The surface covered by this nanobody was a largely helical face of a NurA domain-containing protein from Thermoprotei, where aromatic side chains lay among lysines, arginines and acidic residues. All structures and outcomes described here were computed, and none was checked by experiment.

The target sequence was: MGEHIKVDEIKKFLEEKIQELKKEKEVLELILSLLESGMIGPHSPIKAEPRPGEKIVPLRSSDGTLLAEMYVGKTEMRIVPFTELSVDVPPFRQFFIARVLEGIKKKDLDRIERGQLDPSKAFDYEIIVDRKIIKEIRLKNIFDERRRMDIKSSIKWTLEKMFEKTKKKRSSLRS

The starting nanobody, numbered sequentially and not by an antibody scheme, was: QVQLVESGGGLVQPGRSLRLSCAASGYISSLGLMAWYRQAPGKQRELVASIAGEDYTDYADSVKGRFTISRDNGKNTVYLQMNSLKPEDTAVYYCNVYDTGYWGQGTQVTVSS

Predicted starting complex, target first:
Amino acid sequence: MGEHIKVDEIKKFLEEKIQELKKEKEVLELILSLLESGMIGPHSPIKAEPRPGEKIVPLRSSDGTLLAEMYVGKTEMRIVPFTELSVDVPPFRQFFIARVLEGIKKKDLDRIERGQLDPSKAFDYEIIVDRKIIKEIRLKNIFDERRRMDIKSSIKWTLEKMFEKTKKKRSSLRS
Amino acid sequence: QVQLVESGGGLVQPGRSLRLSCAASGYISSLGLMAWYRQAPGKQRELVASIAGEDYTDYADSVKGRFTISRDNGKNTVYLQMNSLKPEDTAVYYCNVYDTGYWGQGTQVTVSS
Repeated sequence: MGEHIKVDEIKKFLEEKIQELKKEKEVLELILSLLESGMIGPHSPIKAEPRPGEKIVPLRSSDGTLLAEMYVGKTEMRIVPFTELSVDVPPFRQFFIARVLEGIKKKDLDRIERGQLDPSKAFDYEIIVDRKIIKEIRLKNIFDERRRMDIKSSIKWTLEKMFEKTKKKRSSLRS
Repeated sequence: QVQLVESGGGLVQPGRSLRLSCAASGYISSLGLMAWYRQAPGKQRELVASIAGEDYTDYADSVKGRFTISRDNGKNTVYLQMNSLKPEDTAVYYCNVYDTGYWGQGTQVTVSS
């Protein structure tokens, strides 16, 4: 028994690693699907300038930190993070993309299937990314104020959690 | 329009527990973004805990391991279980649908020997 690693310990480690990889695979497949559909990916760099008719809404954390600026048009919304935040930082993929944005998109797809919504008016979105850093989140066909408020609250919450996790990482590396 | 009613505060000795409740009426996001904040005299209001959906939770470092946020699914009621209370937890506690402008009266928690 001495210094040798038992087979059971190796098996347990491998099983745990396999489960971690399965979870990662699911998230990566979602991102790949979004890239293949054109929902996210590199596009022309977007400068943080308002377009005619857009209102600028700053998104701040509870301690006053500016997380992003939100440019609100009549039926559109663009979110431009103020700091560099990776798409890999939770809960961006797991909550904001997978549950919030895809949830809204599914609701509109269901309405289209029932003949209750024109496909040209279905909610859609695009995530502009450069080397995994979120540059801009573009949202279109938002006709309902409640939906707009839900999206605003969800992205603000998401960015605040991402910022906190990114800040803790930097502090950990310095110590 | 959202209406929020906090309850469950009180005076307790250090090391004891309290459970705060927040009943919300009106529209709440289908994703259920709700949070607890606190404000001690002379200090800024600070986020204590947040919950999205049924169980996506996050906590301030000062309360991790001691406080638990949870919700009564389908009733728009959020709870804050506060264990191992310390004098520095003394504050008015507010619940809030995340990032709304609505703040109620809150509920006072005082931890004193």

Each trial edited the best design so far, called the current lead. The first, p.Leu33Ile, concerned a CDR1 leucine that rested against the target's Phe95, Ser153 and Trp157. The variant was predicted to bind far more tightly and became the current lead. Ile33 touched only Trp157, but the binder's Tyr56 now reached Phe95, and its Asp99 hydrogen-bonded to Ser153. The β-branched side chain may have let these neighbours settle more closely.

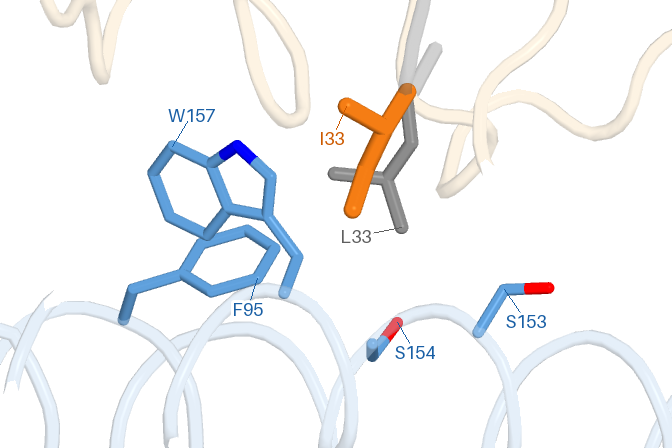
The p.Leu33Ile edit (old side chain gray, new orange) with target residues Phe95, Ser153 and Trp157 (blue). Here and below, any dashes link polar atoms that lie close in one sampled model; a bond that most other predictions lack is treated as absent in the text.

In CDR3, p.Tyr98Ile replaced a tyrosine that lay against the target's Lys156 and Trp157 and hydrogen-bonded to Glu160. What followed was a large predicted impairment. Ile98 merely grazed Ser153, and the binder's Asp99 lost a salt bridge to Lys152, although Tyr56 gained a hydrogen bond to the backbone of the target's Gln94. Isoleucine probably lacked the ring's reach and flat face.

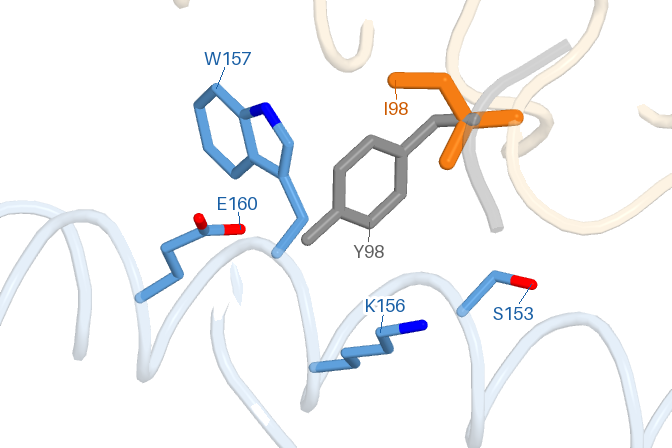
The p.Tyr98Ile edit with target residues Lys156, Trp157 and Glu160.

The edit p.Tyr56Phe removed the hydroxyl from a CDR2 ring in contact with the target's Pro91, Phe95 and Trp157. Modelled binding improved, and the edit was kept. Phe56 retained both aromatic partners and exchanged Pro91 for Gln94 and Arg99. Without a hydroxyl needing water or a partner, the ring may have seated more comfortably.

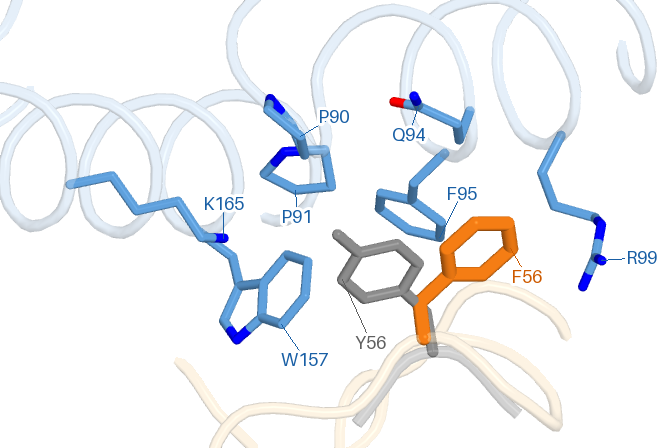
The p.Tyr56Phe edit with target residues Pro91, Gln94, Phe95, Arg99 and Trp157.

With p.Tyr98Val, the binder again gave up the ring beside the target's Lys156, Trp157 and Glu160. Judged against the current lead, the computed effect was a reduction in binding. Val98 only brushed Ser153, which the binder's Ile33 now also touched, and the Asp99 bridge to Lys152 disappeared. Nonpolar character alone seemed insufficient here.

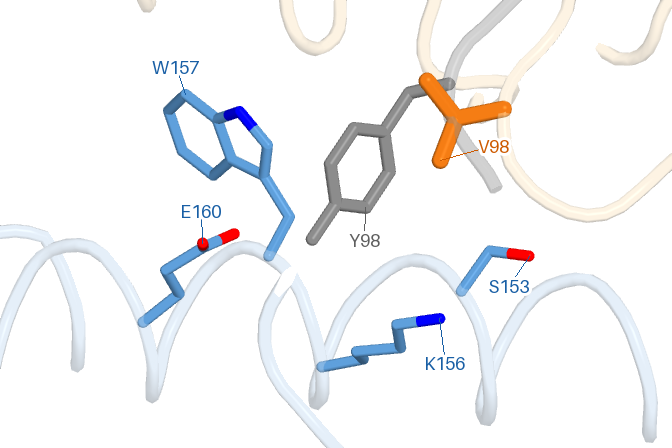
The p.Tyr98Val edit with target residues Ser153, Lys156 and Trp157.

In CDR1, p.Tyr27Asp put an acid in place of a ring that leaned on the target's Arg146. The variant was expected to bind less strongly than the current lead. Asp27 did form a salt bridge with Arg146, but the binder's Asp99 lost its hydrogen bond to Ser153. An exposed ion pair was perhaps worth less than a ring lying along the arginine.

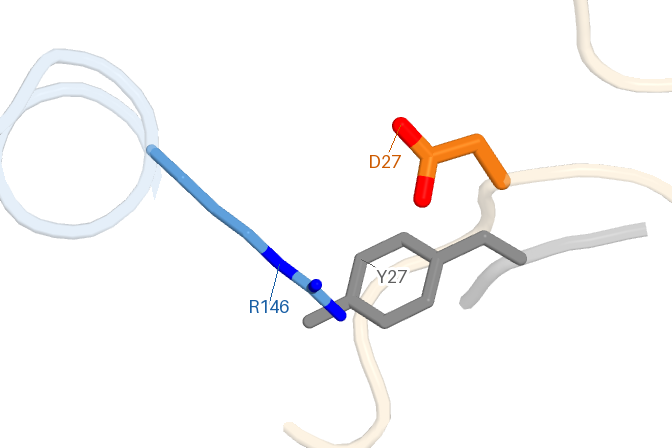
The p.Tyr27Asp edit with target residue Arg146.

The edit p.Asp58Glu lengthened a CDR2 acid that paired with the target's Lys161 while sitting near the like-charged Glu164. It left predicted affinity about the same and was not adopted. Glu58 touched Trp157 and Lys161 but moved its salt bridge to Lys165, apparently trading one ion pair for an equivalent one.

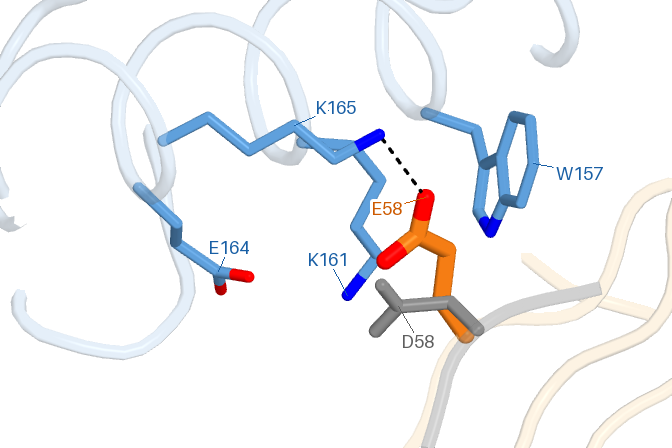
The p.Asp58Glu edit with target residues Trp157, Lys161, Glu164 and Lys165.

In p.Ser29Lys/p.Phe56Trp, the binder gave up a CDR1 serine hydrogen-bonded to the target's Asp150, along with the phenyl ring among Gln94, Phe95, Arg99 and Trp157. Against the current lead, the variant bound far more weakly in the model. Lys29 formed a salt bridge with Asp150, while Trp56 gained Pro91 but left Arg99 and Trp157, and the binder's Asp99 lost its hydrogen bond to Ser153. The indole may have been too bulky, but neither edit was tested alone.

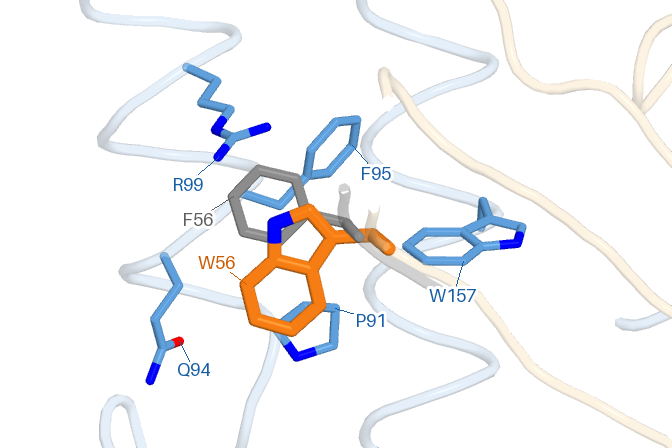
The p.Phe56Trp edit with target residues Pro91, Gln94, Phe95, Arg99 and Trp157.

The edit p.Ile33Tyr enlarged the CDR1 side chain that met the target's Trp157. A severe impairment of binding was predicted. Tyr33 touched Trp157 and Ser153 and made a backbone-mediated hydrogen bond with the latter. However, the binder's Asp99 lost its own bond to Ser153, and framework Asp61 parted from the target's Lys168. So distant a change suggested that the ring had shifted the whole nanobody.

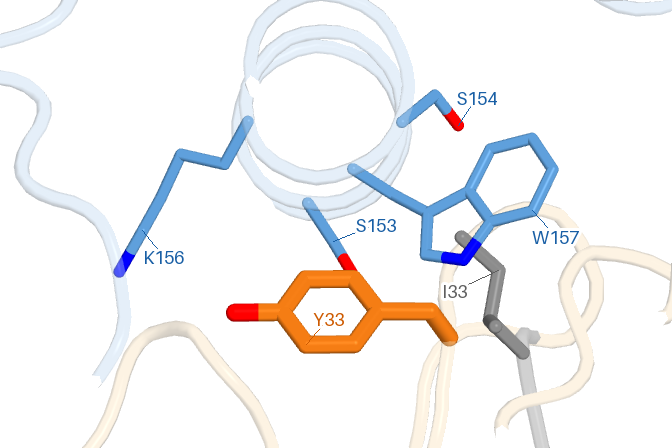
The p.Ile33Tyr edit with target residues Ser153 and Trp157.

The pair p.Ala52Leu/p.Tyr98Arg altered a CDR2 alanine tucked against the target's Phe95 and Trp157, and the tyrosine beside Lys156, Trp157 and Glu160. Computed binding was greatly reduced. The complex could not be modelled reliably, so no new contacts could be read. Crowding by leucine and repulsion between arginine and Lys156 were both plausible, but remained conjecture.

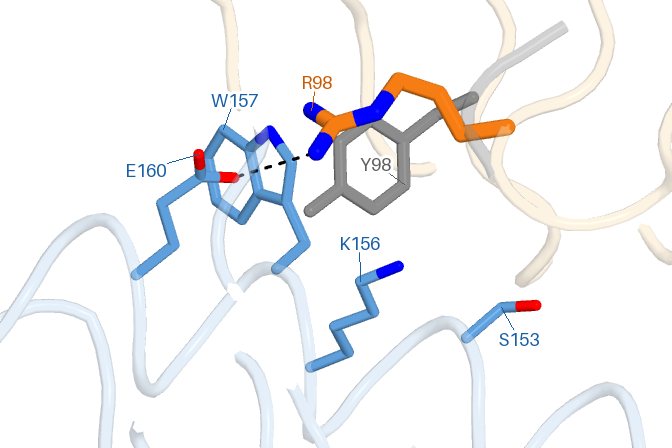
The p.Tyr98Arg edit with target residues Lys156, Trp157 and Glu160.

The edit p.Gly53Leu added a side chain where CDR2 had made only glancing contact with the target's Phe95. Its predicted effect was an improvement, and the variant became the current lead. Leu53 lay against Phe95 and Arg99, while the binder's Glu54 took over the salt bridge to Arg99 from Asp55. Leucine probably covered nonpolar surface that glycine had left exposed.

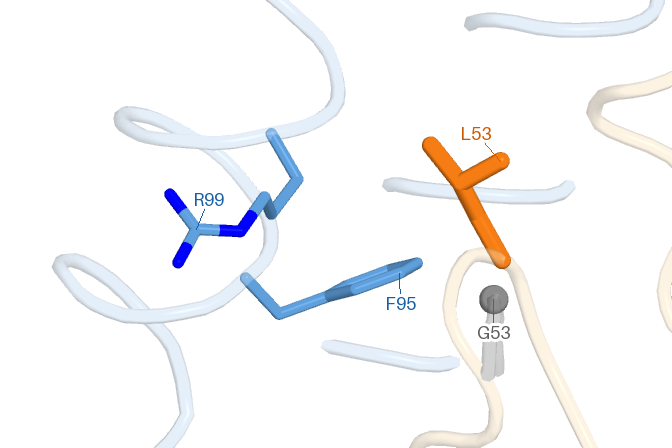
The p.Gly53Leu edit with target residues Phe95 and Arg99.

In p.Leu53Gln/p.Tyr98Trp, that leucine on the target's Phe95 and Arg99 was exchanged together with the tyrosine, which now touched Ser153 as well as Lys156, Trp157 and Glu160. From the model, the variant seemed to bind far less strongly. Gln53 kept only Phe95, and Trp98 only Lys156 and Trp157. The binder's Asp99 lost its bonds to Lys152 and Ser153, and its Leu31 left the target's Ile104. Either the polar amide or the larger ring could have been responsible.

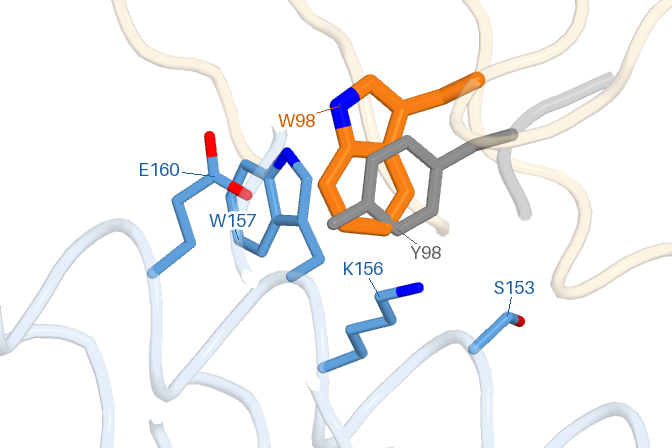
The p.Tyr98Trp edit with target residues Ser153, Lys156, Trp157 and Glu160.

The pair p.Gly32Ala/p.Tyr98Phe changed a CDR1 glycine with no lasting target contact and removed the hydroxyl of the tyrosine bonded to the target's Glu160. This raised predicted affinity, and both edits were carried forward. Phe98 stayed on Lys156 and Trp157 without the hydrogen bond, and Ala32 made no consistent contact. The binder's Asp55 regained its bridge to Arg99 and Phe56 engaged Trp157, while Glu54 lay less closely against Arg99. Alanine may have steadied its loop, but the gain could not be assigned to either edit.

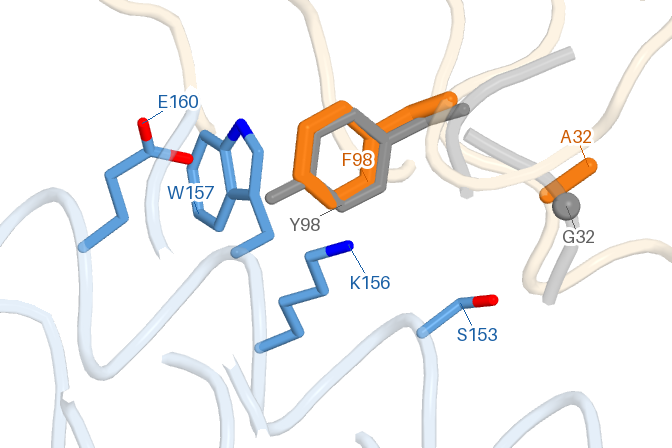
The p.Tyr98Phe edit, made with p.Gly32Ala, with target residues Lys156, Trp157 and Glu160.

In CDR3, p.Asp99Glu extended an acid that bridged the target's Lys152 and Lys156 and hydrogen-bonded to Ser153. Compared with the current lead, the variant was predicted to bind more weakly. Glu99 still touched Ser153 but made none of those bonds, and the binder's Glu54 lost its bridge to Arg99. The extra methylene probably carried the charge out of position.

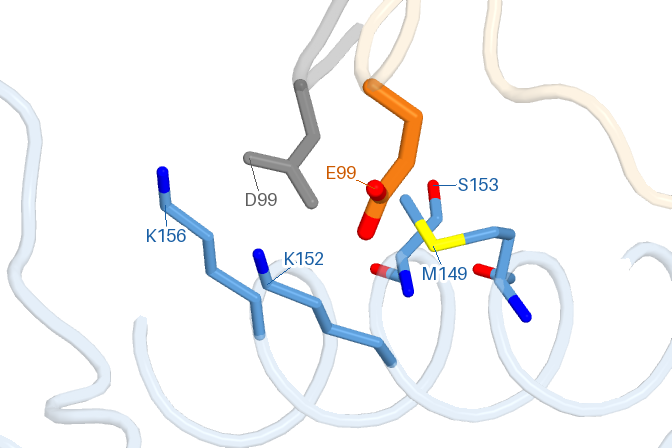
The p.Asp99Glu edit with target residues Lys152, Ser153 and Lys156.

The edit p.Asp58Pro replaced the CDR2 acid paired with the target's Lys161. The modelled consequence was a large impairment. Pro58 touched Trp157 and Lys161 but could form no salt bridge, and the binder's Phe56 came away from Trp157. Since glutamate had been tolerated, the lost charge, the constrained backbone or both were likely causes.

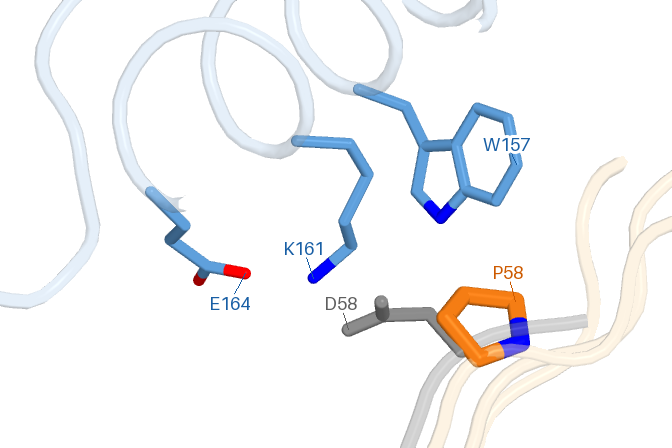
The p.Asp58Pro edit with target residues Trp157, Lys161 and Glu164.

With p.Phe56Ile, an aliphatic side chain replaced the ring set among the target's Gln94, Phe95, Arg99 and Trp157. Predicted binding was reduced. Ile56 held Phe95 and Trp157 but not Gln94 or Arg99, suggesting that it was too short to span the site.

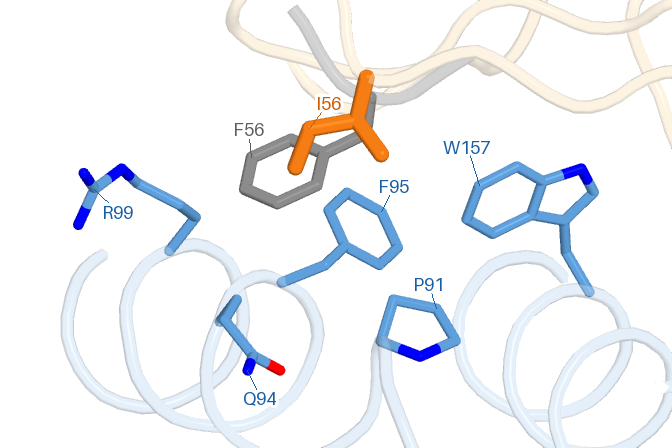
The p.Phe56Ile edit with target residues Gln94, Phe95, Arg99 and Trp157.

The edit p.Asp99Asn neutralized the binder's acid between the target's Lys152, Ser153 and Lys156 while preserving its size. The computed effect was a large reduction in binding. Asn99 hydrogen-bonded to Ser153 and Lys156, but the salt bridges were gone. In CDR2, Leu53 left the target's Phe95 and Asp55 lost Arg99, though Glu54 moved against it. Taken with the glutamate variant, this implied that both charge and length mattered.

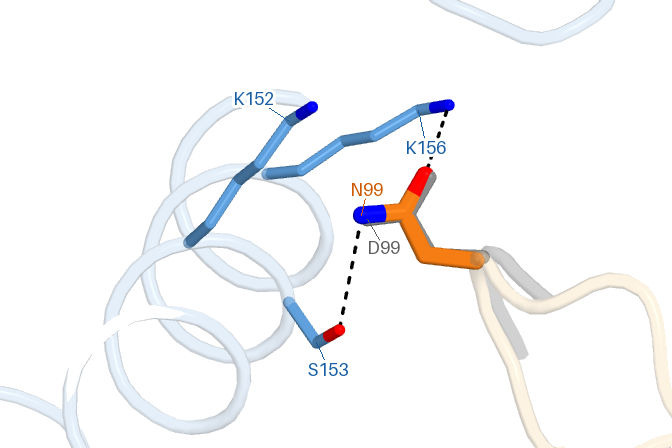
The p.Asp99Asn edit with target residues Lys152, Ser153 and Lys156.

The best design overall carried p.Gly32Ala/p.Leu33Ile/p.Gly53Leu/p.Tyr56Phe/p.Tyr98Phe. It had a confidently modelled interface and was predicted to bind far better than the starting nanobody.

Its sequence was: QVQLVESGGGLVQPGRSLRLSCAASGYISSLAIMAWYRQAPGKQRELVASIALEDFTDYADSVKGRFTISRDNGKNTVYLQMNSLKPEDTAVYYCNVFDTGYWGQGTQVTVSS

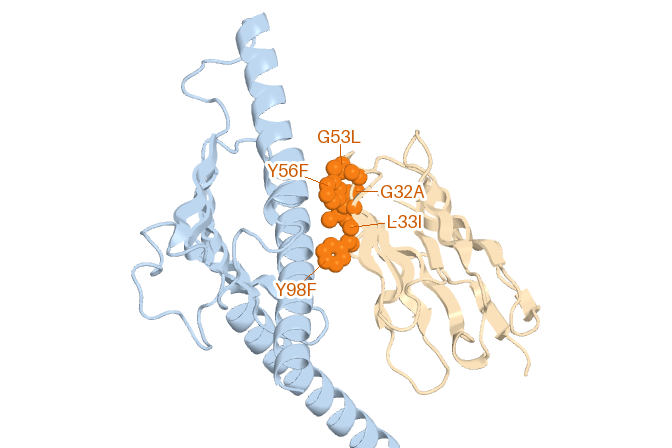
The final complex, with the target pale blue, the binder pale orange and the side chains that differ from the start as orange spheres.

The predictions favored close-fitting nonpolar cover for the target's Phe95 and Trp157, supplied by the binder's Ile33, Ala52, Leu53 and Phe56. At binder position 98 they favored a six-membered aromatic ring against Lys156 and Trp157, with the hydrogen bond to Glu160 apparently dispensable. Around this core, they preferred aspartate specifically at binder position 99 for the target's Lys152, Ser153 and Lys156, either acid at 58 for Lys161 or Lys165, and tyrosine over aspartate at 27 for Arg146. The binder's Glu54 and Asp55 paired with the target's Arg99, and Asp61 with Lys168, though none of these was edited.

The predictions disfavored aliphatic replacements for the rings at binder positions 56 and 98, tyrosine at 33, proline at 58, and a longer or neutral side chain at 99. Tryptophan at 56 or 98, arginine at 98, leucine at 52, glutamine at 53 and lysine at 29 appeared only in unfavorable pairs, so the case against each was less certain.